A computed trail of substitutions in an antibody Fv against a CHC2 zinc finger protein

The target is the CHC2 zinc finger domain-containing protein from Limosilactobacillus fermentum, and the binder is an antibody Fv, a VH paired with a VL. CHC2 zinc fingers are best known from bacterial DNA primases. Every structure and every change in binding described here is the output of a computational model judging predicted interfaces; nothing is measured. Residues are numbered sequentially along each chain, binder residues carry the prefix VH or VL, and residues without a prefix belong to the target.

Target sequence: MVKDNNYVEQLKGMLPQYLDILGVSTKRPFKCLNPNHMDKTPSMSFDAKDGRHVHCFGCGATLDIFDLIAVNELKSPVIDGPDGKPKVEYSFSEAYNKILQVFNVDAKPILKVNINSLKMNERAN

Starting design: VH: QVKLVESGGGVVQPGRSLRLSCEASGFPVSKVAMHWVRQAPGKGLEWVAVIRKHRGRKYYADSVKGRFTISRDNSKNTVFMQMDSLRAEDTAVYYCHRFTITENGASDYWGQGTLVTVSS VL: DIQMTQSPSTLSASVGDRVTITCRASQFIYDDLAWYQQKPGKAPKLLIYKIDKLQSGVPSRFSGSGSETHFTLTISSLQPDDVATYYCQEYRILPWTFGQGTKVEIK

Structure prediction before any mutation:
Amino acid sequence: MVKDNNYVEQLKGMLPQYLDILGVSTKRPFKCLNPNHMDKTPSMSFDAKDGRHVHCFGCGATLDIFDLIAVNELKSPVIDGPDGKPKVEYSFSEAYNKILQVFNVDAKPILKVNINSLKMNERAN
Amino acid sequence: QVKLVESGGGVVQPGRSLRLSCEASGFPVSKVAMHWVRQAPGKGLEWVAVIRKHRGRKYYADSVKGRFTISRDNSKNTVFMQMDSLRAEDTAVYYCHRFTITENGASDYWGQGTLVTVSS
Amino acid sequence: DIQMTQSPSTLSASVGDRVTITCRASQFIYDDLAWYQQKPGKAPKLLIYKIDKLQSGVPSRFSGSGSETHFTLTISSLQPDDVATYYCQEYRILPWTFGQGTKVEIK
Repeated sequence: MVKDNNYVEQLKGMLPQYLDILGVSTKRPFKCLNPNHMDKTPSMSFDAKDGRHVHCFGCGATLDIFDLIAVNELKSPVIDGPDGKPKVEYSFSEAYNKILQVFNVDAKPILKVNINSLKMNERAN
Repeated sequence: QVKLVESGGGVVQPGRSLRLSCEASGFPVSKVAMHWVRQAPGKGLEWVAVIRKHRGRKYYADSVKGRFTISRDNSKNTVFMQMDSLRAEDTAVYYCHRFTITENGASDYWGQGTLVTVSS
Repeated sequence: DIQMTQSPSTLSASVGDRVTITCRASQFIYDDLAWYQQKPGKAPKLLIYKIDKLQSGVPSRFSGSGSETHFTLTISSLQPDDVATYYCQEYRILPWTFGQGTKVEIK
């Protein structure tokens, strides 16, 4: 039921926490998390400016937490887009629900959505 | 000069087969993804299939999966679509399409389309 | 699969009017959104890619905007040459999907 842009943006900000779960450092390059890139030397790094992406200077992947959840938890395929860059293909609702599960986020706000604010109103409909 | 020319359309009965061709010039078809997009009379655009560059991995819309086969012949610089077990719902103009994005912008090329009519 | 919902289905306006067409994706498609123009008997023509990038040779009166699931195509001053059907398309996930189209007419 509930995919709210505000909650989606909040979840995107949790990328550092997910990288910690994966055991990679946000302060140094690490092996690329694109399963189609057999990385011999670390080529992926965390984007400290936006806090929402990792970027590989080898294969050109730019991945957010939804992409990484899809790759690591859902085993989603990675296919090149029209720009030749990797794109993870997944059902957004499936990835969203998996993130909630991984972080043990209470589904209570989703089930009890009542519109009292501009953000809450946009969520409902 | 990039150009795409489709051929092979026609009128056929349900259950029959047709093979469409898309002859490309100005670029090698093996180096870009090549798509088929169709448009039923008076209706919108529907993506049908792709053959990807290099190794030629193929993907299909569910509506045609198992009945249509995209392929290419690099020596003829031609993309094909074999259409088996045709149905009335397959009646459409079929376009060959190339869409790529680079740092310098997008390349968007369509053929003129070839009409397939499936009717009793 | 992604559903692209386009509105309005038909739009009638006068020469010089600002025209806005909207497109909604059933899931986030990031910036993988294009707009096409199609005239009767012709193949579609790309107008806009990556939400707001104007294709070479397209008049500057065309612009795109939006984010993630809500997108718009704007014609700042409608011209007779702009009579056509317009389609949005996502290119995030195969199968790629198009909106149902918006037919733009001159009053």

In its predicted pose, the starting design lies over two neighbouring parts of the target. One is the segment from Val78 to Ser91, largely strand and loop; the other is formed by helical residues such as Lys12, Asp67 and Phe92. In CDR-H2, VH Arg52 packs against Ile79 and forms a salt bridge with Asp80, while VH Tyr59 also rests on Ile79. In CDR-H3, VH Phe99 and VH Ile101 cover Pro82, and VH Ile101 adds a backbone-to-backbone hydrogen bond there. From the light chain, VL Tyr91 and VL Trp96 bring further aromatic surface to Pro82. VL Phe28 sits against Val8 and Phe92, VL Tyr30 hydrogen-bonds to Asp64 and Tyr90, and VL Ile93 and VL Leu94 meet Glu89. Three salt bridges complete the picture: VL Asp32 with Lys87, VL Arg92 with Asp67, and VL Glu68 with Lys12. This is the first working design, and each trial is compared with whichever design holds that place at the time.

Trial 1 combines VL F28D with VL Y91I. Relative to the working design, the pair is predicted to make the interaction with the target far weaker, and it is set aside. The original VL Phe28 packs on Val8 and Phe92, and VL Tyr91 on Pro82; the model finds no dependable placement for either replacement. Both substitutions remove an aromatic ring from a nonpolar contact, which may be the cause, but their shares cannot be separated.

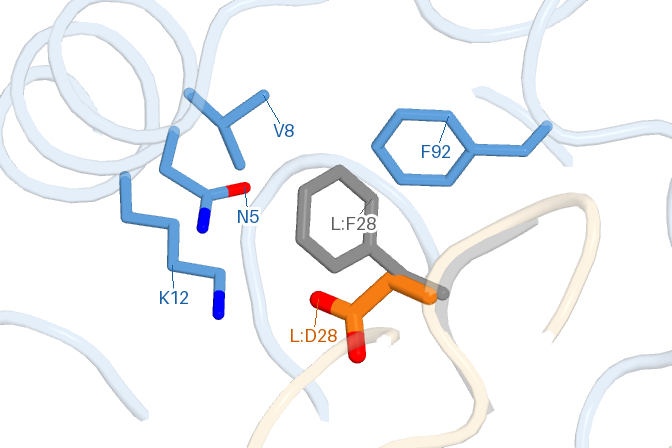
Close-up of VL F28D laid onto the earlier design's pose, with the old side chain gray, the new one orange and target residues Asn5, Val8, Lys12 and Phe92 blue. These views use one predicted model apiece and draw its polar contacts as dashes; the text goes by what most predictions agree on, which may be fewer bonds.

Trial 2 makes one substitution, VL Y30R. Per the model, binding moves sharply downward relative to the working design, which stays unchanged. VL Tyr30 packs on Asp64 and hydrogen-bonds to Asp64 and Tyr90, whereas the arginine has no reliable predicted position. Its positive charge ought to suit nearby Asp64, so the loss more likely reflects the missing tyrosine, which offers a ring and a hydroxyl together.

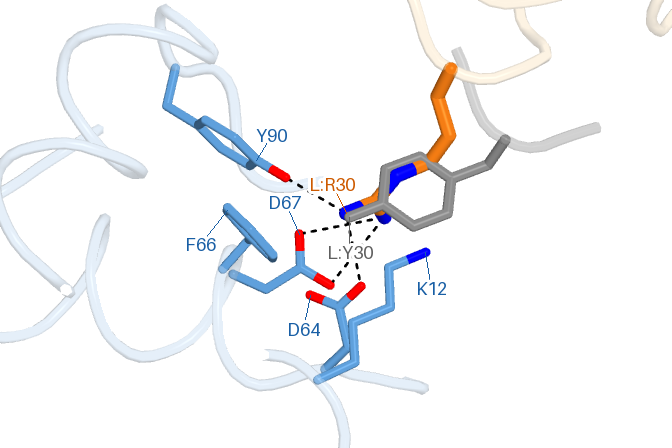
Close-up of VL Y30R with target residues Lys12, Asp64, Phe66, Asp67 and Tyr90.

Trial 3 joins VH G56D to VL F28Y. With these substitutions the binder appears, in the model, to bind the target more tightly, and both are carried forward. VL Tyr28 stays against Phe92, now also packs on Lys12, and gains a hydrogen bond to Lys12. Keeping the ring while adding a hydroxyl plausibly helps. VH residue 56 has no steady target contact before or after, and the salt bridge from VH Arg52 to Asp80 disappears, so the credit remains shared.

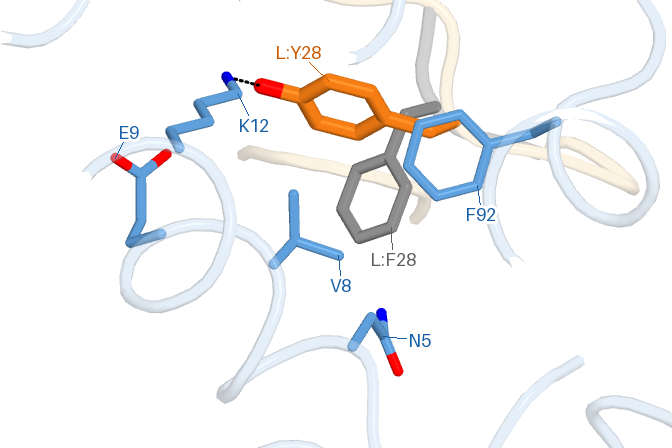
Close-up of VL F28Y with target residues Asn5, Val8, Glu9, Lys12 and Phe92.

Trial 4 pairs VH I101M with VL Y91D. Relative to the working design, the two are predicted to make the interaction much weaker, and neither is kept. VH Ile101 packs on Pro82 and Asp83, and VL Tyr91 covers Pro82 from the light chain; both contacts lose their definition in the model. Aspartate is a poor substitute for an aromatic ring against proline, though the methionine may contribute as well.

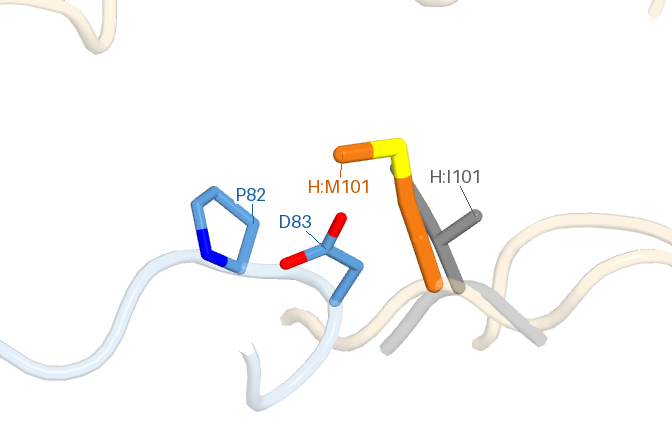
Close-up of VH I101M with target residues Pro82 and Asp83.

Trial 5 brings in VH H54D and VH S107L. Per the model, binding moves upward from the working design, and both substitutions are retained. Neither position has a steady target contact before or after the change, so the contacts do not explain the gain, nor do they show which substitution matters.

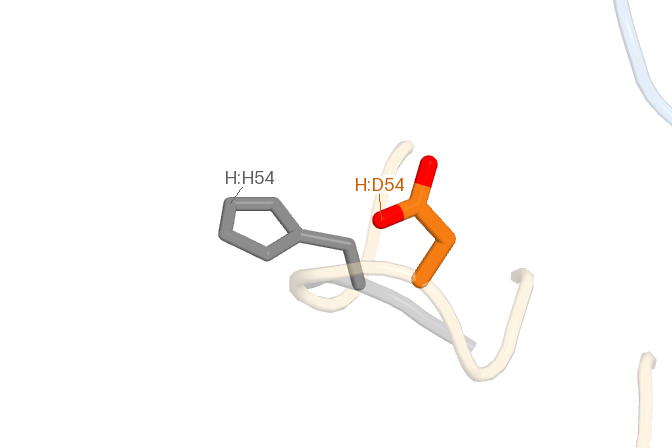
Close-up of VH H54D, where no target residue is close enough to be drawn.

Trial 6 tests VH D54Y together with VL I93E. With this pair the binder appears, by prediction, to bind far less tightly, and the working design stands. VH Asp54 touches nothing steadily, but VL Ile93 packs on Glu89. A glutamate at VL 93 sets one negative charge beside another, a likely source of strain, although the new tyrosine cannot be cleared of blame. Neither new side chain is placed dependably.

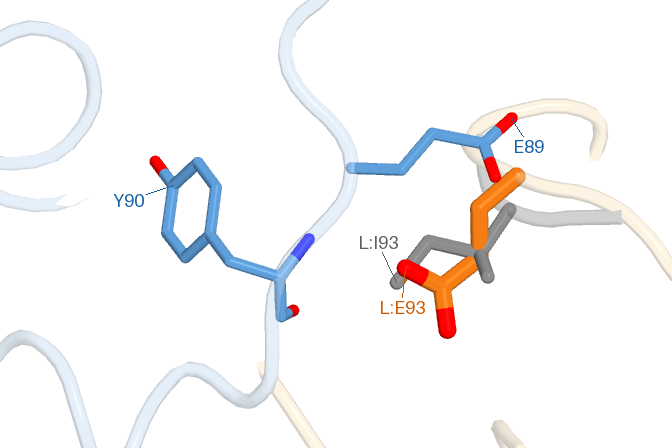
Close-up of VL I93E laid onto the earlier design's pose, with target residues Glu89 and Tyr90.

Trial 7 combines VH F99I and VL Y91K. Relative to the working design, these substitutions are predicted to make the interaction far weaker, so they go no further. Both original residues pack on Pro82, one from each chain, and the model can place neither replacement with assurance. Losing two aromatic rings from the same proline at once probably hurts, but the trial cannot rank the two losses.

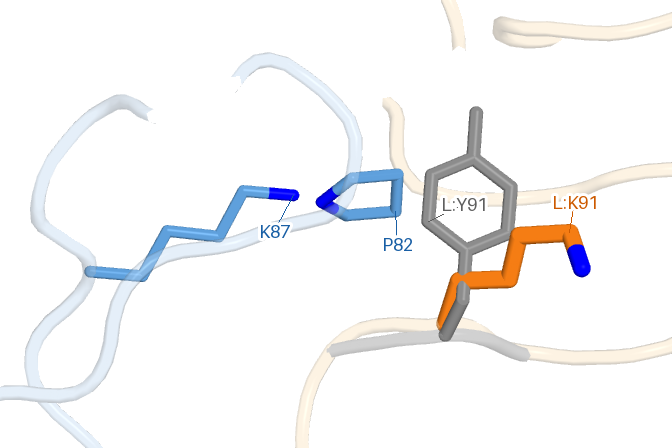
Close-up of VL Y91K laid onto the earlier design's pose, with target residues Pro82 and Lys87.

Trial 8 carries VH Y59Q and VL I93E. Per the model, binding falls steeply relative to the working design, which is left as it was. VH Tyr59 packs on Ile79, while the glutamine makes only a marginal approach to Glu89. VL Glu93 still packs on Glu89, and VL Tyr91 gains a hydrogen bond from its backbone to Lys87. The likely costs are lost nonpolar contact at Ile79 and like charges at Glu89, in unknown proportion.

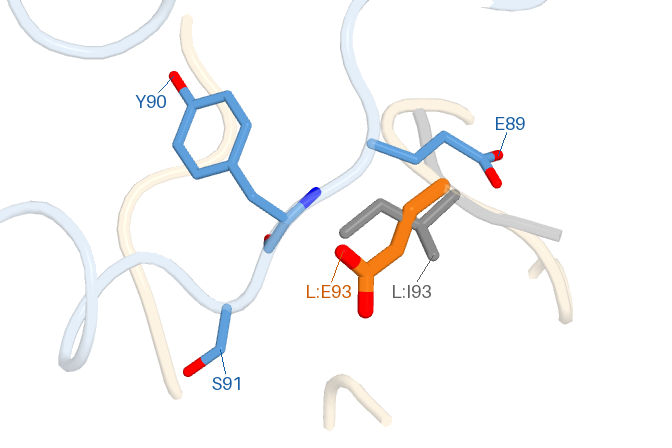
Close-up of VL I93E with target residues Glu89, Tyr90 and Ser91.

Trial 9 isolates VL Y91V. With it, the binder appears in the computation to bind the target less tightly, a plain loss rather than a large one, and the tyrosine stays. The valine still packs on Pro82, though the whole pose shifts. Valine is smaller and has no ring, so it probably covers the proline less well.

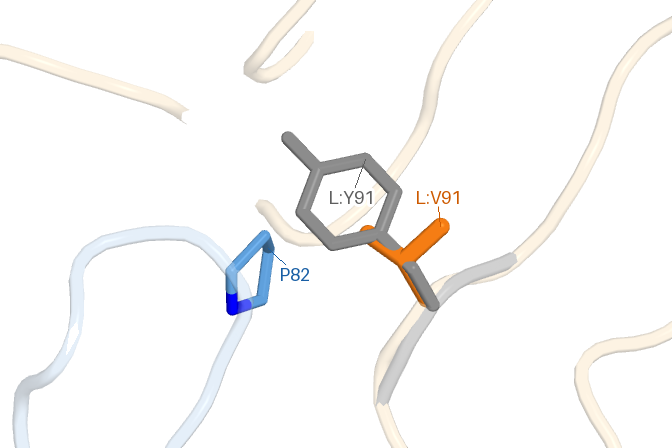
Close-up of VL Y91V, the old binder laid onto the new pose, with target residue Pro82.

Trial 10 sets VL Y91I beside VL L94F. Relative to the working design, the pair is predicted to make the interaction much weaker, and it is dropped. VL Leu94 now packs on Ile79 while its backbone hydrogen-bonds to Glu89, and VL Tyr91 keeps its place on Pro82; the model loses a clear view of both. Phenylalanine's extra bulk may fit poorly at VL 94, but the isoleucine at VL 91 could account for part of the loss.

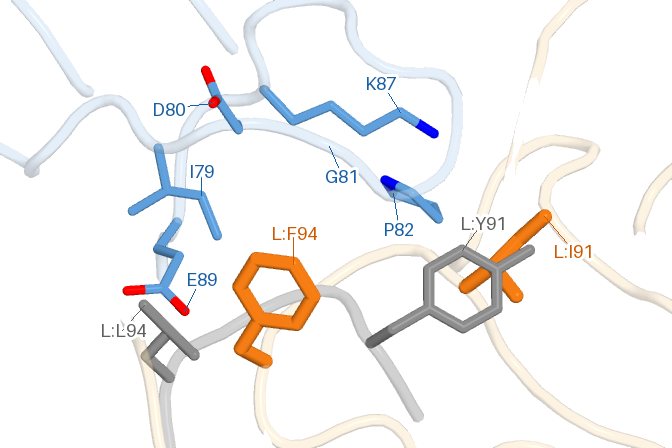
Close-up of VL L94F and VL Y91I with target residues Ile79, Asp80, Gly81, Pro82, Lys87 and Glu89.

Trial 11 changes VL Y91W and VL R92Q. Per the model, binding moves far downward from the working design, which is kept. VL Arg92 forms a salt bridge with Asp67, and its side chain hydrogen-bonds to the backbone of Val88. Glutamine is neutral and cannot replace that salt bridge, which probably matters. Whether tryptophan at VL 91 would be tolerated by itself remains open.

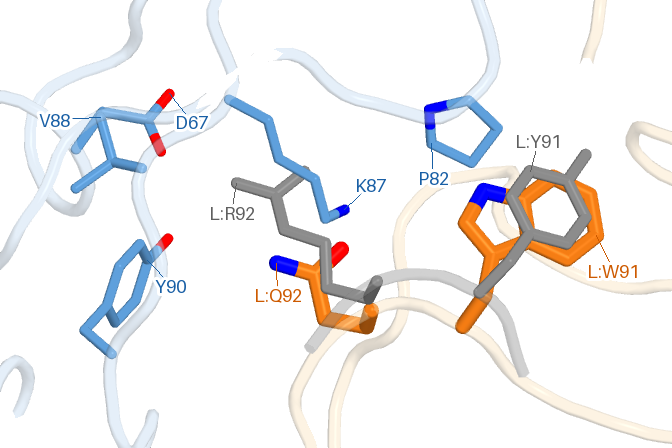
Close-up of VL R92Q and VL Y91W with target residues Asp67, Pro82, Lys87, Val88 and Tyr90.

Trial 12 places two aspartates side by side, VL Y91D and VL I93D. With them the binder appears, by prediction, to bind far less tightly, and the substitutions are rejected. VL Tyr91 had packed on Pro82 and VL Ile93 on Glu89. The pair exchanges two largely nonpolar side chains for negative charges, one of them where Glu89 is already negative, and this probably disfavours the interface.

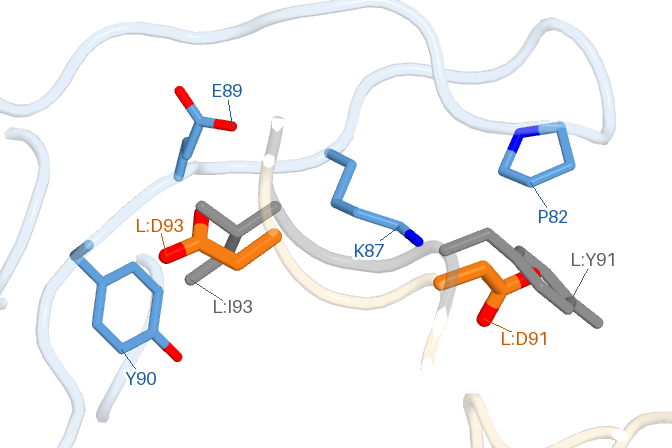
Close-up of VL I93D and VL Y91D with target residues Pro82, Lys87, Glu89 and Tyr90.

Trial 13 consists of VH R52K and VL Y30F. Relative to the working design, the pair is predicted to make the interaction far weaker, and it is not adopted. VH Arg52 packs on Ile79, and lysine preserves its charge. Phenylalanine keeps the ring of VL Tyr30 but lacks the hydroxyl needed for its side-chain hydrogen bonds to Asp64 and Tyr90, which may explain much of the loss, though the lysine could share in it.

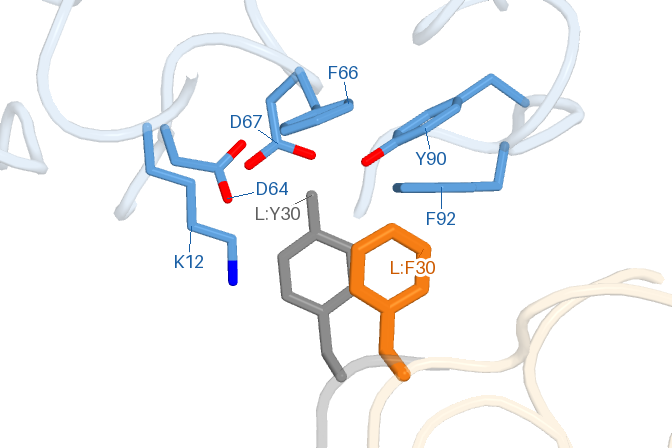
Close-up of VL Y30F with target residues Lys12, Asp64, Phe66, Asp67, Tyr90 and Phe92.

Trial 14 introduces VH I101V and VL Y91S. Per the model, binding drops a long way below the working design, which remains in place. VH Ile101 packs on Pro82 and Asp83, and VL Tyr91 on Pro82. Both replacements are smaller, so reduced coverage of the proline is a reasonable inference, with no means of dividing the loss between the chains.

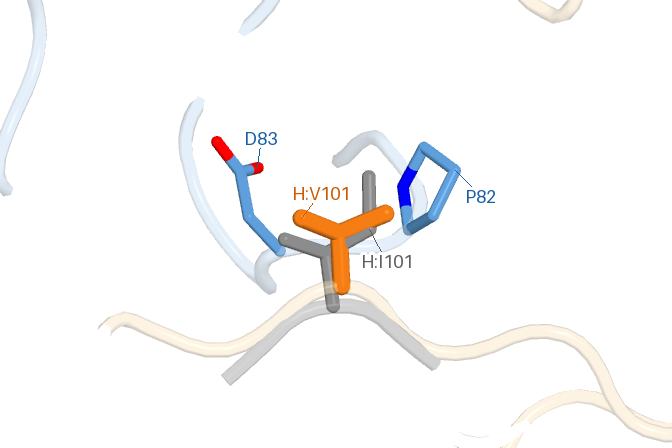
Close-up of VH I101V laid onto the earlier design's pose, with target residues Pro82 and Asp83.

Trial 15 makes VL L94H alone. With it, the binder appears in the model to bind the target more tightly, and the histidine joins the working design. The backbone hydrogen bond to Glu89 persists, and the side chain adds another to the same residue, while leucine's packing on Ile79 goes. A polar side chain plausibly suits the charged Glu89 better. The pose also shifts, and VH Arg52 gains a hydrogen bond to the backbone of Asp80.

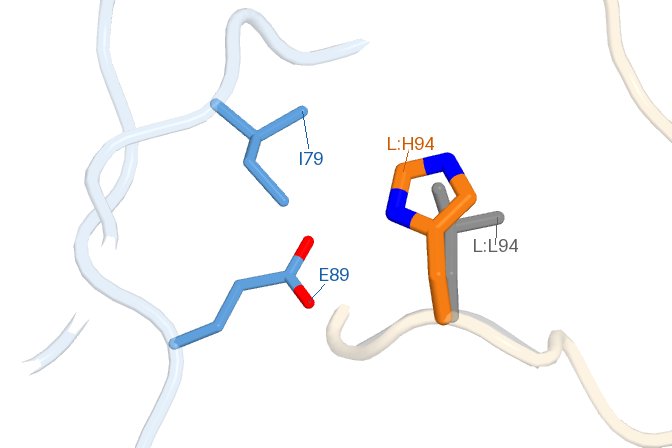
Close-up of VL L94H with target residues Ile79 and Glu89.

Trial 16 brings VL Y30R and VL H94V together. Relative to the working design, they are predicted to make the interaction far weaker, and both are discarded. VL Arg30 forms salt bridges with Asp64 and Asp67 but gives up the tyrosine's hydrogen bond to Tyr90. VL Val94 keeps only the backbone hydrogen bond to Glu89, since its side chain is nonpolar. The pose shifts, VH Arg52 no longer packs on Asp80, and VL Gln27 loses its hydrogen bond to the backbone of Tyr90. The new salt bridges evidently do not compensate in the model.

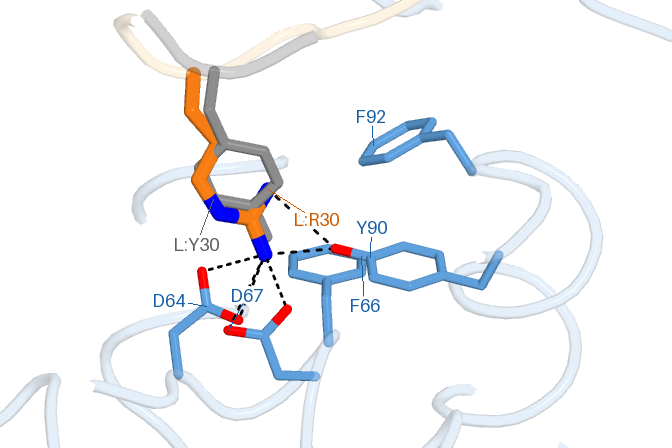
Close-up of VL Y30R with target residues Asp64, Phe66, Asp67, Tyr90 and Phe92.

Trial 17 substitutes VH T100Y. Per the model, binding moves neither up nor down relative to the working design, and the threonine is retained. VH Thr100 has only a marginal contact with Pro82; the tyrosine packs on Pro82 and Asp83 and hydrogen-bonds to the backbone of Asp83. VH Asp54, however, now lies near the like-charged Asp80, which may offset the new contacts.

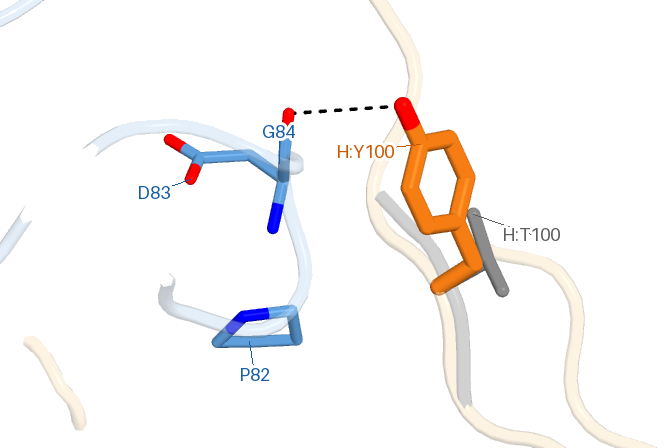
Close-up of VH T100Y, the old binder laid onto the new pose, with target residues Pro82, Asp83 and Gly84.

The best design overall is therefore the one reached in trial 15. It carries VH H54D, VH G56D, VH S107L, VL F28Y and VL L94H, and its binding is predicted to be far stronger than that of the starting design.

Final design: VH: QVKLVESGGGVVQPGRSLRLSCEASGFPVSKVAMHWVRQAPGKGLEWVAVIRKDRDRKYYADSVKGRFTISRDNSKNTVFMQMDSLRAEDTAVYYCHRFTITENGALDYWGQGTLVTVSS VL: DIQMTQSPSTLSASVGDRVTITCRASQYIYDDLAWYQQKPGKAPKLLIYKIDKLQSGVPSRFSGSGSETHFTLTISSLQPDDVATYYCQEYRIHPWTFGQGTKVEIK

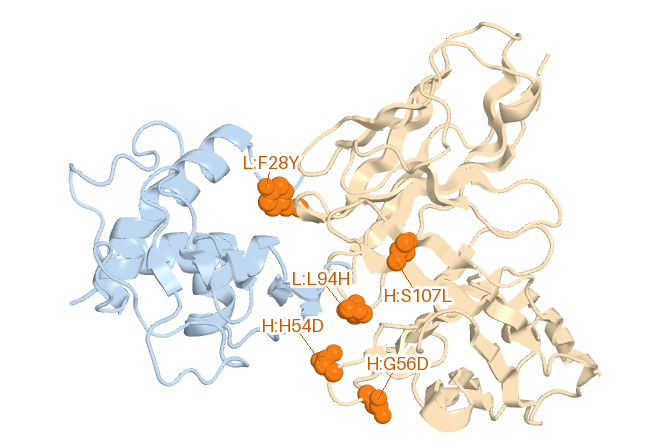
The whole final complex, with the target pale blue, the binder pale orange and the side chains that differ from the start shown as orange spheres.

Taken together, the predictions favor a binder that covers Pro82 with nonpolar, mostly aromatic side chains: VH Phe99, VH Ile101, VL Tyr91 and VL Trp96. VL Tyr91 has the clearest support, since valine alone weakens the predicted binding and every other replacement tried there falls in company with a second substitution. At VL 30 the predictions favor tyrosine, with its ring and hydroxyl, over arginine, which fails alone, and over phenylalanine, tested only in a pair. At VL 28 they favor an aromatic residue that can also hydrogen-bond to Lys12, although the gain came with VH G56D. Glu89 appears to want a hydrogen-bonding partner such as VL His94, the one gain isolated to a single substitution, and acidic residues at VL 93 are best avoided, with the caution that they were always tested in pairs. Keeping VL Arg92 opposite Asp67 and VH Tyr59 on Ile79 is also favored, more tentatively, because each was replaced only once and alongside another change. VH 54, 56 and 107 make no steady contact in the final design, so their part in its predicted strength remains unexplained.